Q: What chemical problem does this site on a bacterial isochorismatase family protein pose?

A: It combines greasy side chains with a strand whose backbone offers hydrogen bonds, so a partner has to cover the first while pairing with the second. Every structure and outcome here is computed, and none comes from an affinity measurement.

Q: The target's sequence is LEELLKAHQIEQLVITGMMTHICIDYGTRAAKELGYQPILIGDATATRDLNHNGKTVKAEDVQTAFLATLGIFASVQNTAEFLAKF

The starting design, a 92-residue minibinder, is WNFEKVIKNFLAILKTFLKKLKKKKKKKKKKKFKKSKSPPSYVIVEGGSDLSIAILLTGHKYALIFQGSEDDDSTDEVEEIAREAIEEFLKN

Predicted complex (target, then binder):
Amino acid sequence: LEELLKAHQIEQLVITGMMTHICIDYGTRAAKELGYQPILIGDATATRDLNHNGKTVKAEDVQTAFLATLGIFASVQNTAEFLAKF
Amino acid sequence: WNFEKVIKNFLAILKTFLKKLKKKKKKKKKKKFKKSKSPPSYVIVEGGSDLSIAILLTGHKYALIFQGSEDDDSTDEVEEIAREAIEEFLKN
Repeated sequence: LEELLKAHQIEQLVITGMMTHICIDYGTRAAKELGYQPILIGDATATRDLNHNGKTVKAEDVQTAFLATLGIFASVQNTAEFLAKF
Repeated sequence: WNFEKVIKNFLAILKTFLKKLKKKKKKKKKKKFKKSKSPPSYVIVEGGSDLSIAILLTGHKYALIFQGSEDDDSTDEVEEIAREAIEEFLKN
């Protein structure tokens, strides 16, 4: 994929998909490290409940925590915000 | 979680990307057979257990990415929905 992105001189990646805590987290950070400008569309991502040592964190809270953290690497927007500027 | 919302929003963005491509094309004048090897407007990439759908907006330096998991039928559904939307849009 990266080879195609470079061949077409892509600079900005509008990121959507699942799951926020795994593939989206990895992809967003990797895109930033590779020099792209990631634009993460928060309402176009989803995650699931997580369980650690018998404690469950609900998907809503997982989503919020990861979007907050990924704001360090990406411009985190919702769909309406992105489309208003696009 | 909220798959329907994710798909809805992805499609809204996709349609906007396609609209910009169509607008640019209409401004260009006439057609041609198209340089047959013109860069594609979109690419769907599948790899191993991770599926990625990428729509390249080559004149604008943007790519719309949908990243999913192979272990979930919803990624296949998104791919089909994306292909259908692109095909319908290009027919018009």

How do they meet?

A: The binder's third strand, from Lys61 to Gln67, pairs with the target's backbone between Glu11 and Met18. Its first helix lies alongside, with Val6 on target Ala44 to Ala46, and Ile13 and Phe17 against target Phe82.

Q: With methionine in place of Trp1 and glutamate in place of Lys20, does the binder bind more or less avidly?

A: More avidly, the prediction says, and this mutant becomes the running best. Trp1 lay against target Ala46, Ala59 and Gln63, whereas methionine only brushes Ala46 and Thr47. Glu20 still rests on target Phe86 but lacks the lysine's hydrogen bond to its backbone. These losses don't explain the gain, and neither swap can be credited separately.

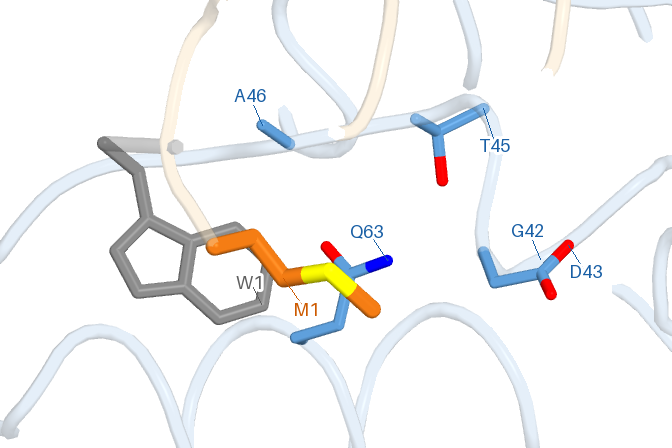
Methionine in place of Trp1 near target Thr45, Ala46 and Gln63, with the old side chain gray, the new one orange and the target's residues blue. Here and below, any dashes link polar atoms that lie close in one sampled model; the text goes by what most predictions agree on, which may be fewer bonds.

Q: Give a verdict on aspartate in place of Glu88: tighter, looser, or the same?

A: The same, as modelled, so it isn't kept. Neither acid, on the binder's second helix, makes lasting contact with the target.

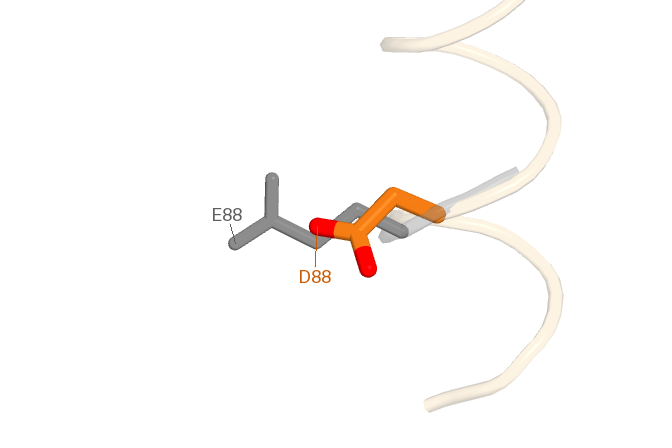
Aspartate in place of Glu88, with no target residue close enough to draw.

Q: Take histidine in place of Lys5, isoleucine in place of Val6, methionine in place of Asn9 and tryptophan in place of Leu64. Is the association less stable?

A: Yes, far less in the prediction, and all four are dropped. Met9 lacks the hydrogen bond from Asn9 to target Asp43's backbone. Ile6 trades target Met18 for Gly17, Trp64 reaches beyond target Val14 to Phe82, and His5 stays peripheral. Binder Phe17 loses target Phe82. The missing bond or crowding could be responsible, but the swaps aren't separated.

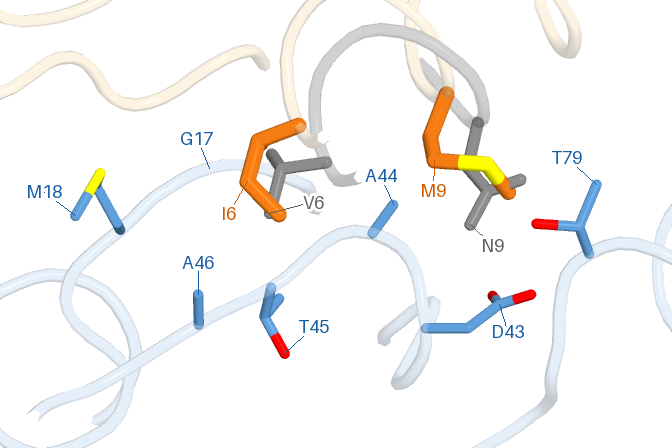
Isoleucine in place of Val6 and methionine in place of Asn9, beside target Gly17, Met18, Asp43 to Ala46 and Thr79.

Q: Is binding more or less avid with arginine in place of Lys5 and leucine in place of Ile65?

A: Apparently neither; predicted binding is about level, and the running best stands. Arg5 only skims target Asp43, as lysine did. Leu65 adds contact with target Leu13 and keeps the backbone bonds to Val14 and Thr16, which probably matter more than the side chain's branching.

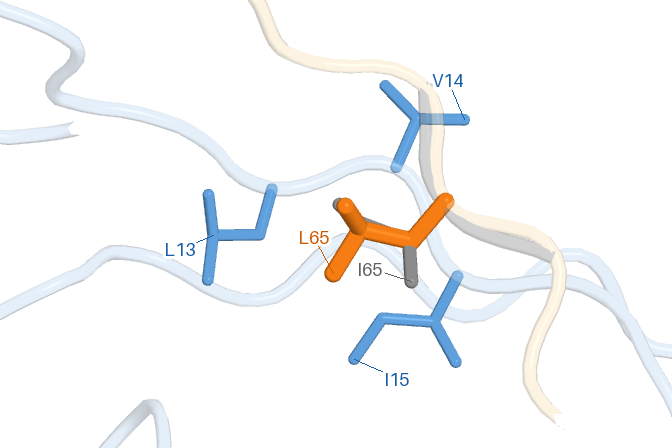
Leucine in place of Ile65, beside target Leu13, Val14 and Ile15.

Q: What is the verdict on isoleucine in place of Gln67 with tyrosine in place of Ser69?

A: About the same computed binding, so the pair is set aside. Ile67 keeps the backbone pairing with target Thr16 and Met18 and adds contact with Ile24. Tyr69 leans on target Met19, where serine only grazed Met18 and Cys23. Meanwhile binder Leu56 and Leu57 lose target Leu4 and Phe86, respectively.

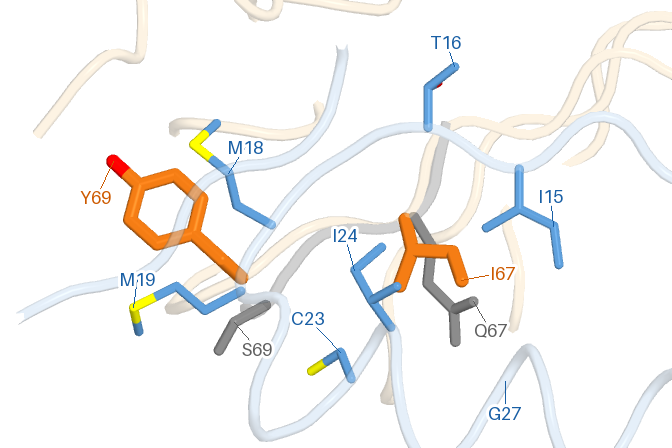
Isoleucine in place of Gln67 and tyrosine in place of Ser69, near target Thr16, Met18, Met19, Cys23 and Ile24.

Q: Does arginine in place of Lys5, by itself, make the association less stable?

A: No, predicted stability is about the same, and lysine stays. Either positive side chain could in principle pair with target Asp43, but both hardly reach it.

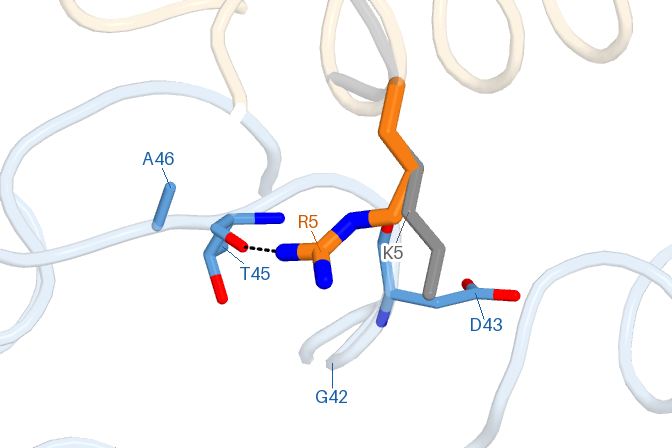
Arginine in place of Lys5, near target Gly42, Asp43, Thr45 and Ala46.

Q: Does the binder hold on more or less avidly with glutamine in place of Met1 and serine in place of Asp50?

A: Neither, by the prediction, so nothing is carried forward. Gln1 gives up methionine's faint touch on target Ala46 and Thr47, and Ser50, in the second strand, gives up aspartate's contact with target Tyr26. Both contacts look dispensable.

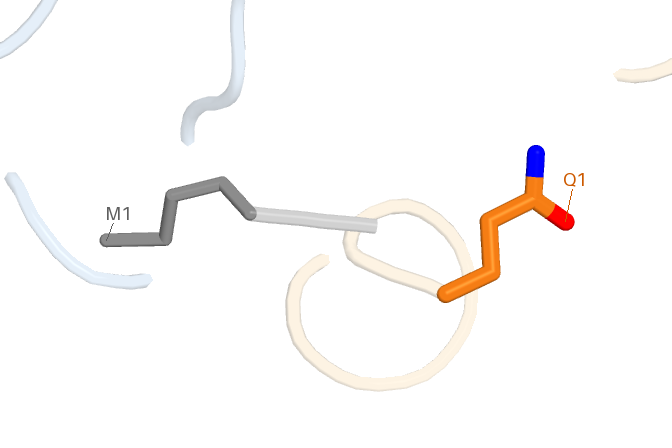
Glutamine in place of Met1, with no target residue near enough to show.

Q: Tighter, looser, or the same with isoleucine in place of Tyr62?

A: The same, as computed, and the running best is unchanged. Isoleucine still covers target Gln12, Val14 and Phe82, though it loses Phe86. A smaller nonpolar side chain suited to strands seems enough here.

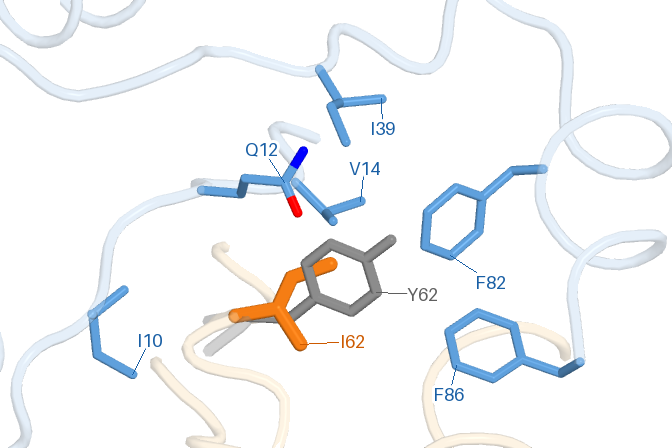
Isoleucine in place of Tyr62, among target Gln12, Val14, Phe82 and Phe86.

Q: Is the complex less stable with leucine in place of His60 as well as isoleucine in place of Tyr62?

A: No, modelled stability is much the same, and this mutant isn't kept either. Leu60, in the loop before the third strand, scarcely meets target Phe86, on which histidine rested. Ile62 now lies only against target Gln12. This corner appears to tolerate thinner packing.

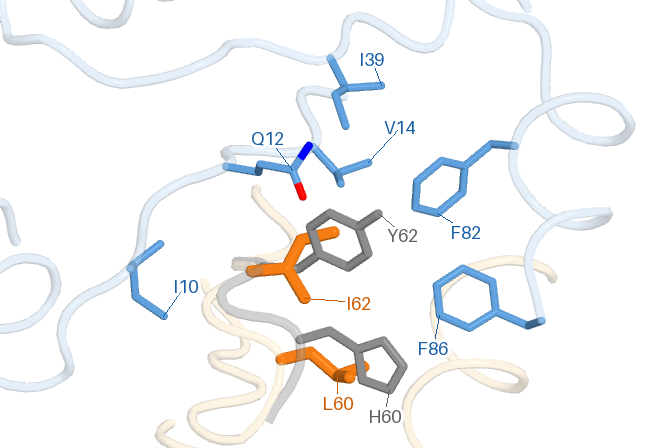
Leucine in place of His60 and isoleucine in place of Tyr62, near target Gln12, Val14, Phe82 and Phe86.

Q: Consider tyrosine in place of Phe3, lysine in place of Ile13, threonine in place of Asp50 and isoleucine in place of Leu57. More or less avid?

A: Much less avid, the prediction says, and the mutant is discarded. The binder shifts on the target. Tyr3 loses target Met18, Ile57 loses Phe86, and Thr50 touches Cys23 instead of Tyr26. Lys13 abandons the target patch of Ile41, Thr79, Phe82 and Leu83. Burying a charge there would be costly, making lysine a plausible culprit, though it isn't tested alone.

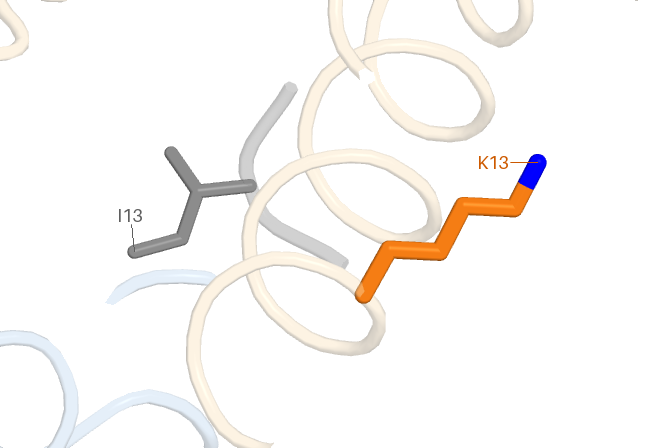
Lysine in place of Ile13, with no target residue within drawing range.

Q: Give a verdict on glutamate in place of Gly47, isoleucine in place of Asp50, arginine in place of Lys61 and isoleucine in place of Tyr62.

A: Tighter, in the prediction, and all four enter the running best. Glu47, in the first strand, hydrogen-bonds to target Leu1's backbone, where glycine made no lasting contact. Ile50 moves from target Tyr26 to Cys23. Arg61 preserves the salt bridge to target Glu11, and Ile62 keeps tyrosine's partners. Since Ile62 alone was neutral, the other swaps or the combination probably supply the gain.

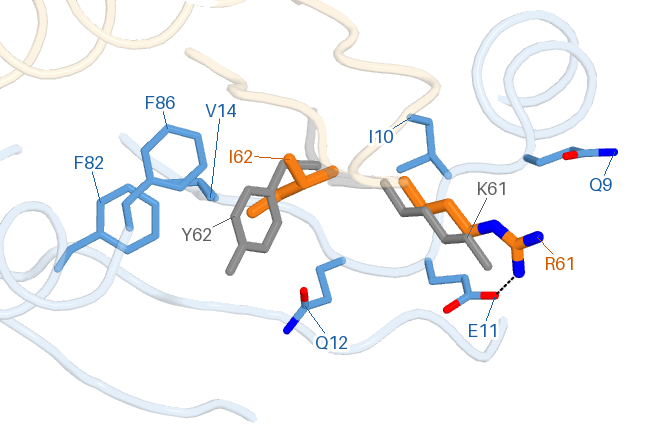
Arginine in place of Lys61 and isoleucine in place of Tyr62, beside target Glu11, Gln12, Val14, Phe82 and Phe86.

Q: Does tyrosine in place of Ser69, alone, make the association less stable?

A: No, it is predicted to become more stable, and this is the new running best. At the end of the third strand, the ring settles on target Ile22 and Cys23, plausibly covering nonpolar surface that serine was too small to reach. Binder Asn9 also gains another hydrogen bond to target Asp43. In the earlier, neutral mutant, tyrosine had different companions and lay on target Met19.

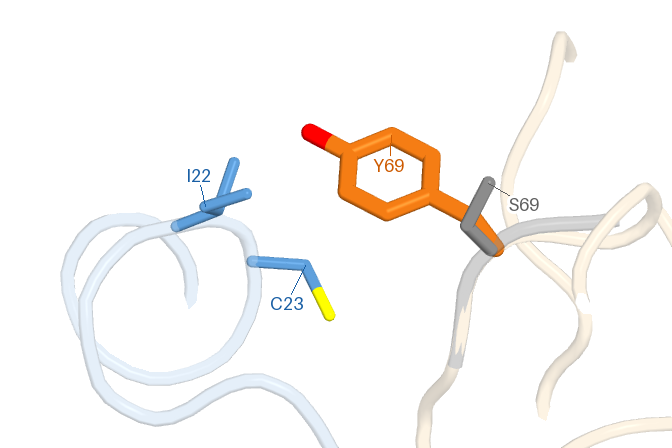
Tyrosine in place of Ser69, against target Ile22 and Cys23.

Q: Now put isoleucine in place of Gln67. Is binding more or less avid?

A: Far less avid, as modelled, so glutamine stays. The backbone pairing survives and isoleucine adds contact with target Ile24, but the first helix suffers: Val6 loses target Met18, Phe10 loses target Thr16, and Asn9 loses its new bond. Ile67 with Tyr69 was neutral before, so the cost may depend on the surrounding sequence, or tyrosine's benefit may have masked it.

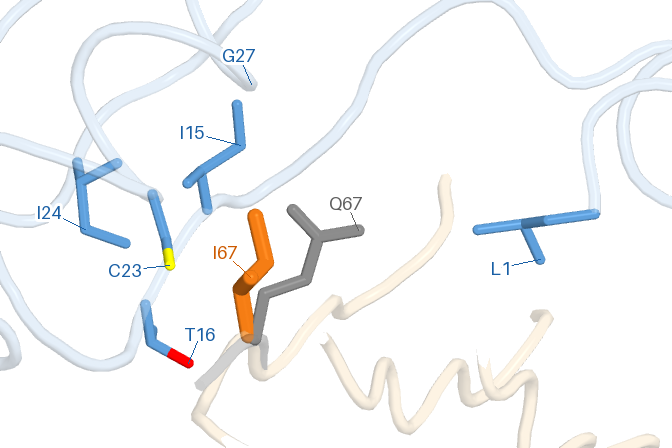
Isoleucine in place of Gln67, near target Ile15, Thr16, Cys23 and Ile24.

Q: What is the verdict on aspartate in place of Ile13, tyrosine in place of Phe17, histidine in place of Pro39 and valine in place of Tyr69?

A: Far looser, by the prediction, and none is kept. The binder is displaced, with Asp13 and Tyr17 both off the patch around target Phe82. His39, in a loop, loses target His8, and Val69 only grazes target Met18 and Cys23. Blame is uncertain, but a charge at binder position 13 again accompanies a shifted pose.

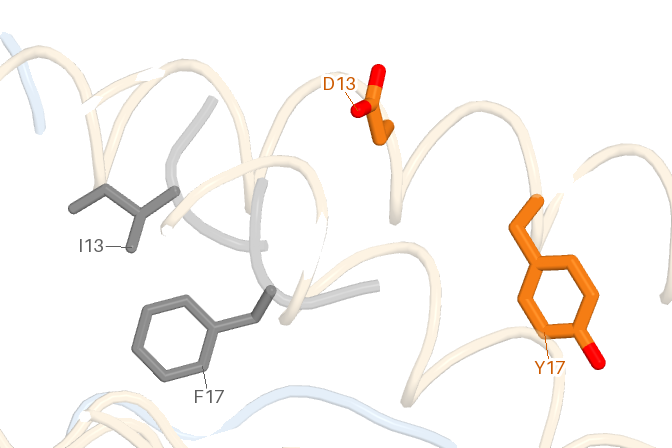
Aspartate in place of Ile13 and tyrosine in place of Phe17, with no target residue close enough to appear.

Q: Do isoleucine in place of Gln67 and valine in place of Gly68 make the association less stable?

A: Yes, computed stability falls, and the running best stands. Ile67 retains the backbone bonds, while Val68, like glycine, hardly touches target Met18 and Cys23. As with Ile67 alone, Asn9 loses a bond to target Asp43 and Phe10 loses target Thr16, suggesting the same disturbance of the helix.

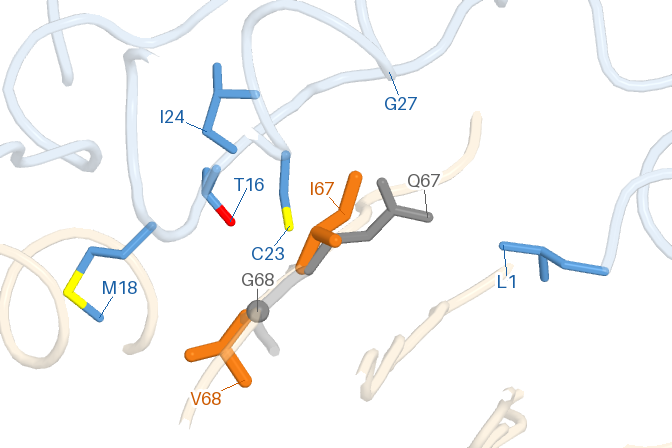
Isoleucine in place of Gln67 and valine in place of Gly68, near target Thr16, Met18, Cys23 and Ile24.

Q: With methionine in place of Phe17 and isoleucine in place of Thr75, is binding more or less avid?

A: Much less avid, in the prediction, so both are dropped. Met17 still meets target Phe82 and Phe86, but binder Thr16 loses Phe86 and Asn9 loses a bond to target Asp43. Position 75, in the second helix, stays off the target. A flexible chain may fit those rings less well than phenylalanine, though an indirect effect of Ile75 remains possible.

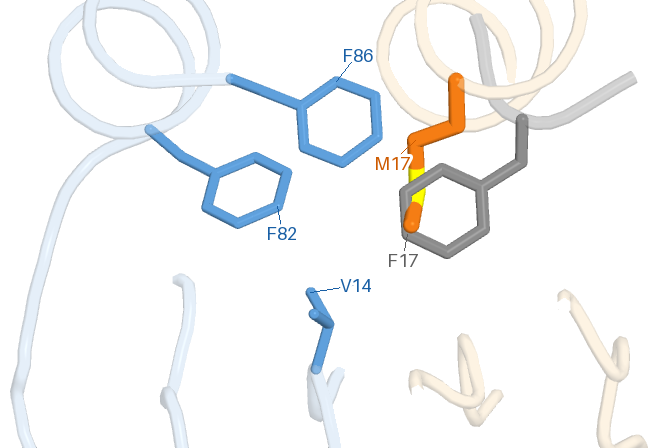
Methionine in place of Phe17, beside target Val14, Phe82 and Phe86.

Q: Which design is best overall?

A: The one carrying Met1, Glu20, Glu47, Ile50, Arg61, Ile62 and Tyr69. It is predicted to bind far better than the start, with a confidently modelled interface. Its sequence is MNFEKVIKNFLAILKTFLKELKKKKKKKKKKKFKKSKSPPSYVIVEEGSILSIAILLTGHRIALIFQGYEDDDSTDEVEEIAREAIEEFLKN

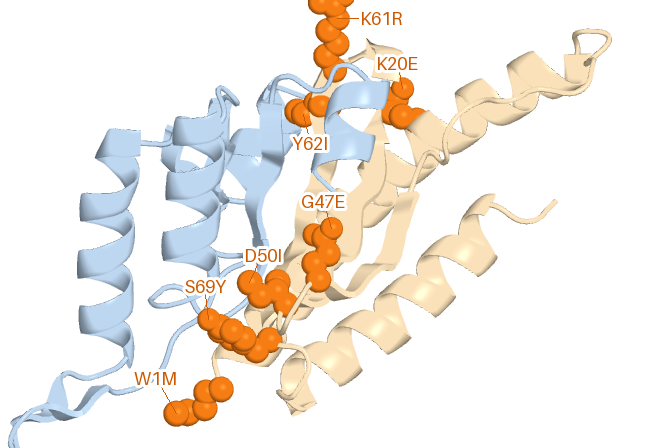
The whole final complex, with the target pale blue, the binder pale orange and the side chains that differ from the start as orange spheres.

Q: What does this target want from a binder?

A: The predictions favor a strand at binder positions 61 to 67 paired with the target's backbone, with a positive side chain at 61 for target Glu11, nonpolar ones at 62 to 66, glutamine at 67, and tyrosine just beyond at 69 for target Ile22 and Cys23. On the helix, they favor keeping Val6 against target Ala44 to Ala46, Asn9 bonded to target Asp43, and Ile13 and Phe17 on the greasy patch around target Phe82. Binder positions 5 and 88 tolerate conservative swaps.

They argue against isoleucine at 67 and, less certainly because other swaps came along, against a charge at 13 or replacing Asn9 or Phe17. An added local contact seems a poor trade if it unseats the helix.